Student: What surface of the target does this nanobody cover?

Tutor: It covers a mostly helical face of a bacterial RelE/ParE family toxin, where acidic and hydrophobic side chains lie beside a strand. Every structure and binding outcome here is a prediction, and nothing is measured.

Student: The target sequence is: MDYRIVWSQAALDDMDEIAEYIHKDSPFYASVVVEKILLSTSNLPKHPLLGRRVPEAGSEAFREVFIYDYRLIYEVLEDDQTLLVLAVLHGRRDMANLLSGGPE

The starting nanobody, numbered sequentially rather than by an antibody scheme, is: QVQLVESGGGLVQPGGSLRLSCAASGFTVRTYNMAWFRQAPGKEREGVSWLRKFTGIATYVDSVKDRFTISRHNANNTVYLQMNMLKPEDTAIYYCAATSQSGGIIYVSGLKYWGQGTQVTVSS

What does p.Phe54Trp in CDR2 do?

Tutor: It is predicted to be beneficial, and this variant becomes the current lead. Phenylalanine rests against the target's Ala19, Glu20 and His23. The larger indole keeps those contacts, reaches Ala30 and Val34, and donates a hydrogen bond to Glu20, which probably explains the gain. The binder's Thr55 and Ile57 shift their packing, and its Asn33 loses a hydrogen bond to target Asp16.

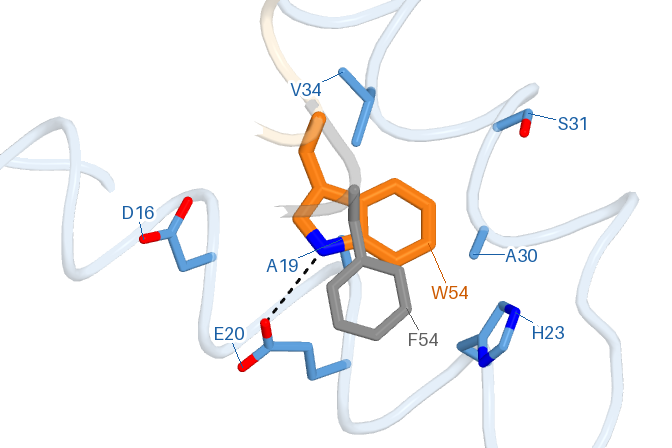
The change p.Phe54Trp near target Glu20, His23 and Ala30, with the old side chain gray, the new one orange and target residues blue. In every panel, a dashed line is a polar contact in that particular model; the text goes by what most predictions agree on, which may be fewer bonds.

Student: What about p.Arg52Leu with p.Lys53Asn, just beside it?

Tutor: The predicted effect is strongly negative. In the current lead, Arg52 forms salt bridges with target Asp13 and Asp16, and Lys53 with target Glu20. The variant cannot be placed reliably, plausibly because both positive charges facing this acidic patch are gone.

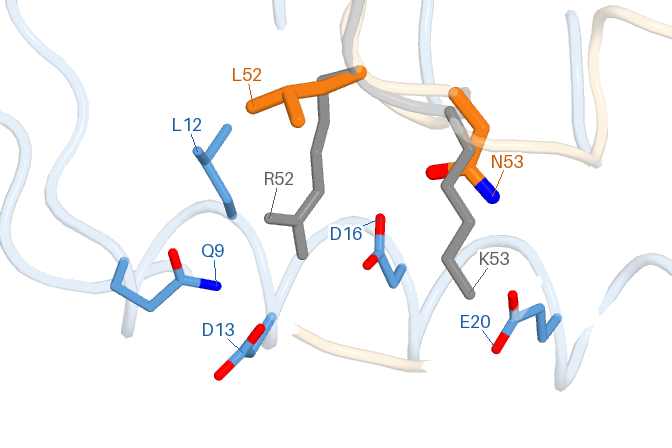
The changes p.Arg52Leu and p.Lys53Asn, overlaid on the lead's pose near target Asp13, Asp16 and Glu20.

Student: And p.Thr55Ala with p.Ile57Ser, also in CDR2?

Tutor: That pair is predicted to be highly deleterious. Thr55 normally touches the target's Met15 and Leu38, and Ile57 its Trp7. Smaller side chains may leave that hydrophobic patch uncovered, though no dependable pose emerges to show it.

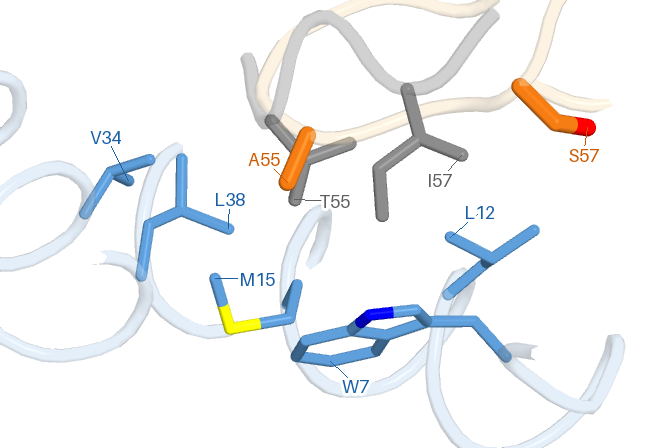
The changes p.Thr55Ala and p.Ile57Ser beside target Trp7, Met15 and Leu38.

Student: How does p.Trp54Asn fare alongside p.Ser102Arg in CDR3?

Tutor: The prediction is strongly negative. The variant gives up the indole's broad packing and the serine that hydrogen-bonds to target Asp16. Its placement is uncertain, and either change could be responsible.

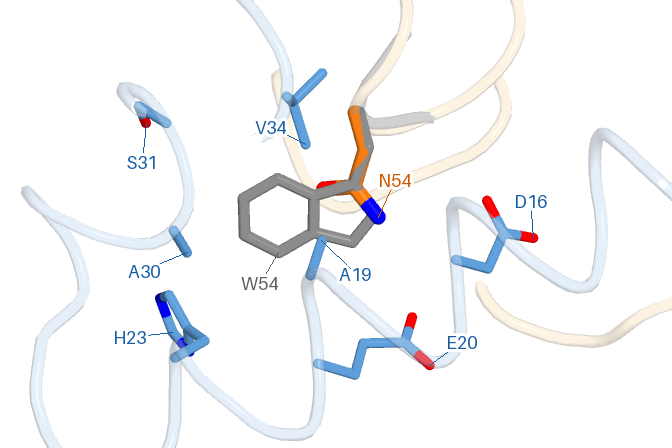
The change p.Trp54Asn, overlaid on the lead's pose near target Ala19, Glu20 and His23.

Student: What happens with p.Arg30Ser in CDR1?

Tutor: It is predicted to be deleterious. Arginine hydrogen-bonds to target Ser31 and pairs with Glu35, whereas serine makes no lasting contact, presumably lacking the reach and charge. The binder's Trp54 also loses touch with target Ala30, and its framework Lys65 approaches the target's like-charged Arg4.

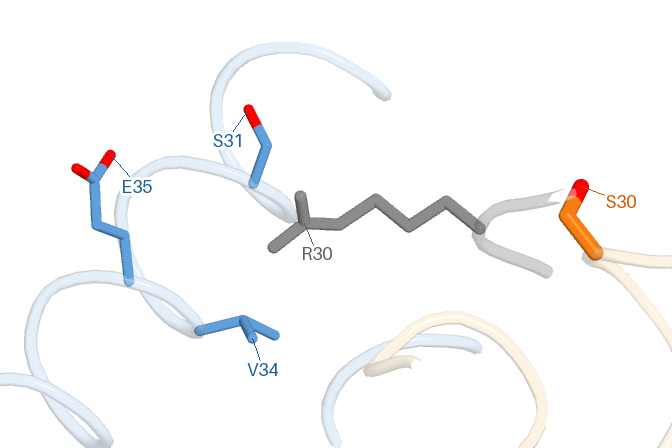
The change p.Arg30Ser near target Ser31, Val34 and Glu35.

Student: And p.Ile57His with p.Ser102Pro?

Tutor: Together they have a large negative predicted effect. Histidine keeps the contact with target Trp7 and adds Leu12, but proline has no hydroxyl to offer target Asp16. The bond from binder Trp54 to target Glu20 disappears too, so lost hydrogen bonds may outweigh the added packing.

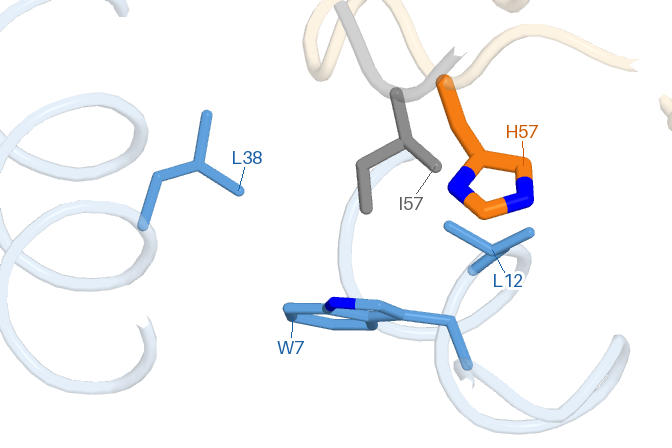
The change p.Ile57His beside target Trp7, Leu12 and Leu38.

Student: What of p.Trp54Tyr with p.Ile57Gly?

Tutor: This variant is predicted to be severely deleterious. It has no trustworthy pose. Tyrosine may cover the helical face less fully than tryptophan, and glycine leaves no side chain to meet target Trp7.

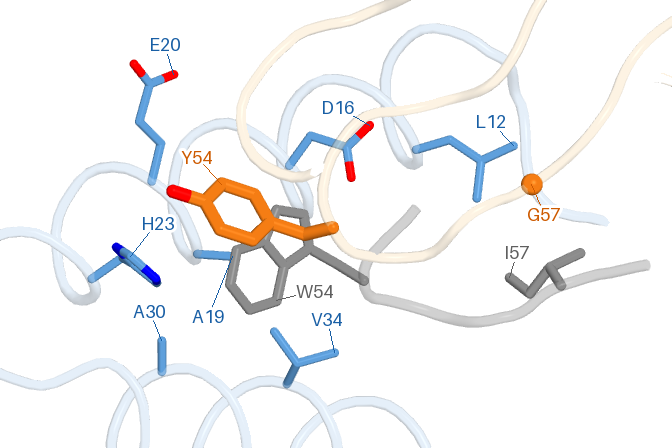
The changes p.Trp54Tyr and p.Ile57Gly near target Leu12, Glu20 and His23.

Student: How about p.Ile57Tyr with p.Ile106Arg in CDR3?

Tutor: The predicted effect is positive, and both changes join the current lead. Where isoleucine touches only target Trp7, tyrosine lies against Val6, Trp7 and Leu12 and hydrogen-bonds to the Trp7 backbone. Binder position 106 has no stable contact before or after, so tyrosine is the likelier contributor, although no variant isolates it.

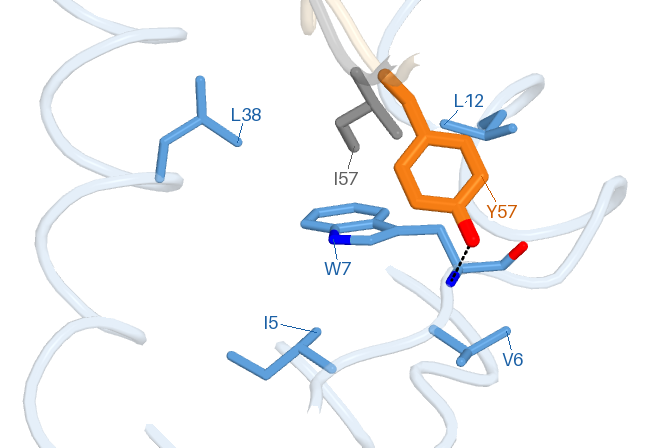
The change p.Ile57Tyr beside target Val6, Trp7 and Leu12.

Student: And p.Gln101Asn with p.Leu111Met, both in CDR3?

Tutor: They are predicted to be beneficial, so the current lead takes on both. Neither position touches the target steadily in either form, and the contacts do not explain the gain.

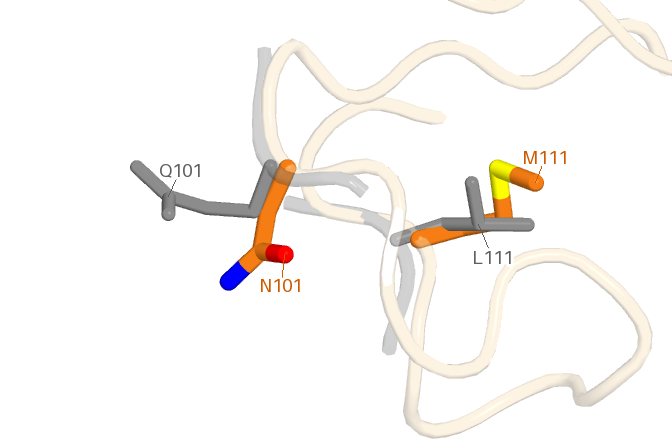
The changes p.Gln101Asn and p.Leu111Met, with no target residue close enough to draw.

Student: What comes of p.Arg30Trp with p.Trp54Leu?

Tutor: A strongly negative effect is predicted. The charge that pairs with target Glu35 goes, as does the indole that bonds to Glu20 and now also leans on Asp16. Either loss might account for the lack of a reliable pose.

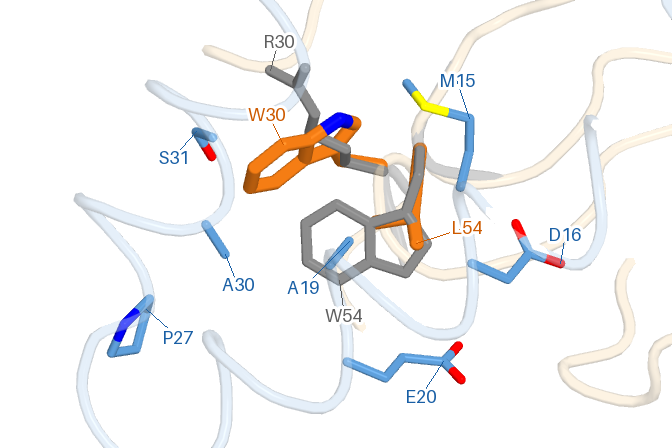
The changes p.Trp54Leu and p.Arg30Trp, overlaid on the lead's pose near target Glu20, Ala30 and Ser31.

Student: And p.Lys53Ile with p.Trp54Phe?

Tutor: The combination is predicted to be highly deleterious. Isoleucine cannot form lysine's salt bridge to target Glu20, and phenylalanine cannot donate tryptophan's hydrogen bond to it. That carboxylate probably loses both partners, though the variant's position is unresolved.

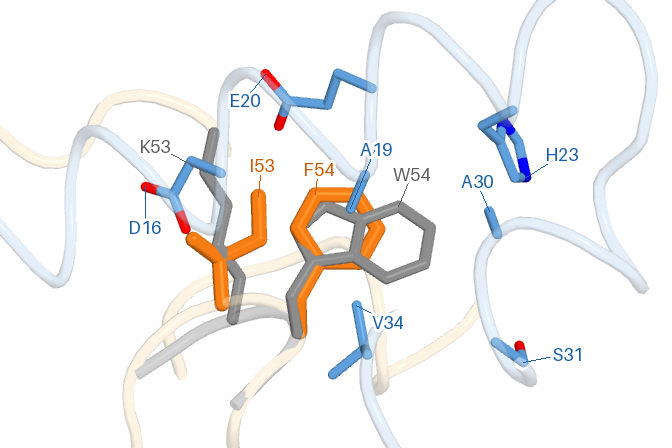
The changes p.Trp54Phe and p.Lys53Ile, overlaid on the lead's pose near target Asp16, Glu20 and His23.

Student: What about p.Arg52Ser with p.Tyr57His?

Tutor: Their predicted effect is large and negative. No convincing pose remains. Serine seems unable to replace arginine's links to target Gln9, Asp13 and Asp16, while histidine may miss the backbone that tyrosine reaches.

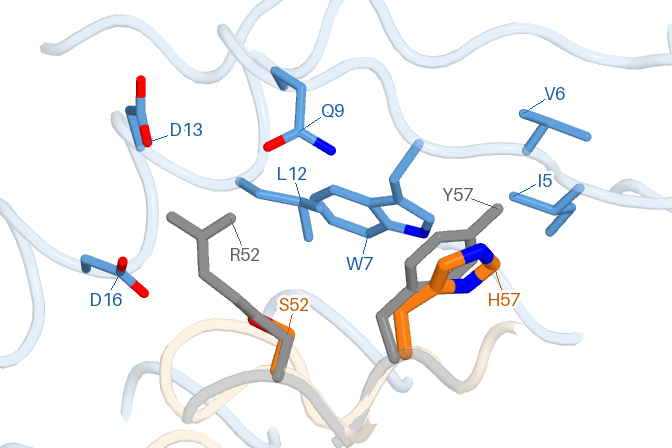
The changes p.Tyr57His and p.Arg52Ser, overlaid on the lead's pose near target Trp7, Asp13 and Asp16.

Student: What does p.Trp54Phe do alone?

Tutor: The reversion is predicted to be strongly deleterious. Even with everything else retained, the nanobody cannot be placed with confidence. This suggests that the indole's size, its hydrogen bond to target Glu20, or both matter beyond simply having an aromatic ring.

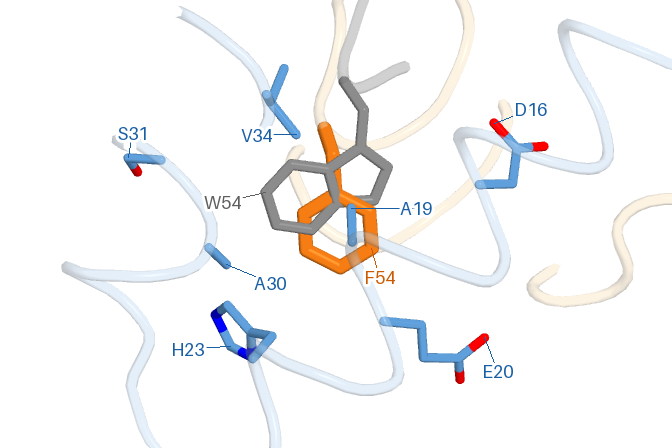
The change p.Trp54Phe near target Ala19, Glu20 and His23.

Student: And p.Lys53Arg with p.Ser102Gly?

Tutor: The predicted effect is sharply negative. Arginine keeps the charge but pairs with target Asp16 instead of Glu20. Glycine loses serine's bond to Asp16 and only grazes target Gln9, while binder Arg30 lets go of target Ser31 and Glu35. Charge placement may matter, but the two changes cannot be separated.

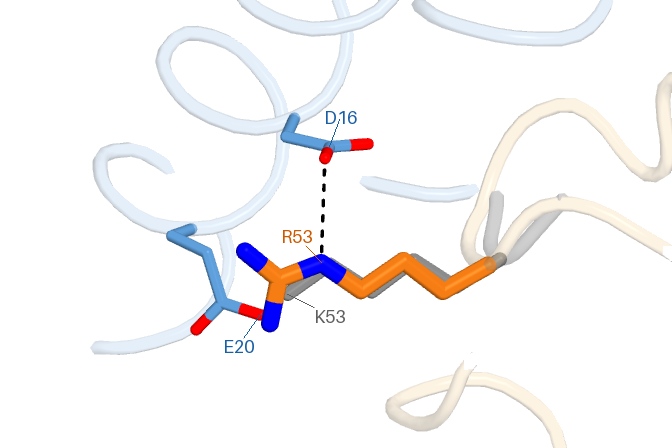
The change p.Lys53Arg beside target Asp16 and Glu20.

Student: How does p.Arg30Lys with p.Tyr57His fare?

Tutor: It is predicted to be very deleterious. Lysine preserves the salt bridge to target Glu35 and hydrogen-bonds to Ser31. Histidine still meets target Trp7 and Leu12 but loses Val6 and the backbone bond, and binder Trp54 slips off target Asp16. That points toward the histidine without proving it responsible.

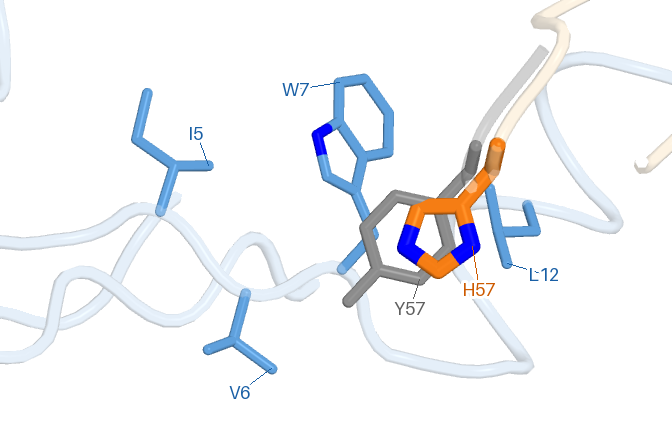
The change p.Tyr57His beside target Val6, Trp7 and Leu12.

Student: And p.Trp54Phe with p.Tyr57Ile?

Tutor: Restoring these starting residues has a strongly negative predicted effect. Neither side chain can make the lead's hydrogen bonds to target Glu20 and the Trp7 backbone, which may be why no reliable pose appears.

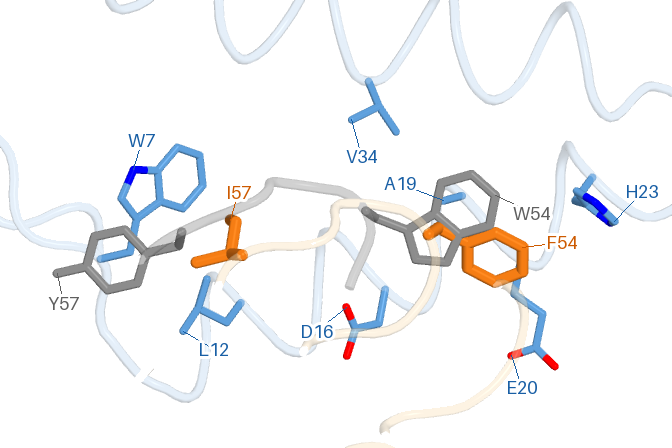
The changes p.Trp54Phe and p.Tyr57Ile near target Trp7, Leu12 and Glu20.

Student: Which design comes out best overall?

Tutor: The current lead, carrying p.Phe54Trp, p.Ile57Tyr, p.Gln101Asn, p.Ile106Arg and p.Leu111Met. It is predicted to be far better than the start, with a confidently modelled interface. Its sequence is: QVQLVESGGGLVQPGGSLRLSCAASGFTVRTYNMAWFRQAPGKEREGVSWLRKWTGYATYVDSVKDRFTISRHNANNTVYLQMNMLKPEDTAIYYCAATSNSGGIRYVSGMKYWGQGTQVTVSS

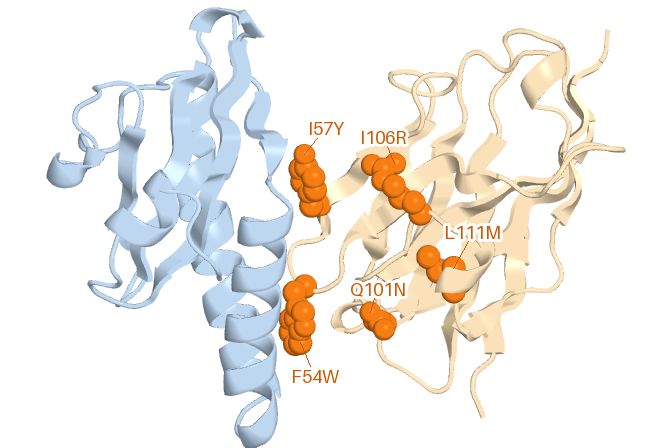
The whole final complex, with the target pale blue, the binder pale orange and side chains that differ from the start as orange spheres.

Student: So what does this target want from a binder?

Tutor: The predictions favor an interface carried by CDR2. Arg52 and Lys53 supply positive charge to the target's Asp13, Asp16 and Glu20. Trp54, the best-supported choice, lays a broad ring on the helical face while bonding to Glu20. Thr55 covers the target's Leu12, Met15 and Leu38, and Tyr57 offers the strand both a ring and a hydroxyl. From the other loops, long, positive Arg30 reaches target Glu35, and small, polar Ser102 bonds to target Asp16.

The predictions disfavor shrinking those rings, removing those charges or dropping that serine, although much of the evidence comes from paired changes. Even conservative swaps are best treated warily when they sacrifice a hydrogen bond or redirect a salt bridge.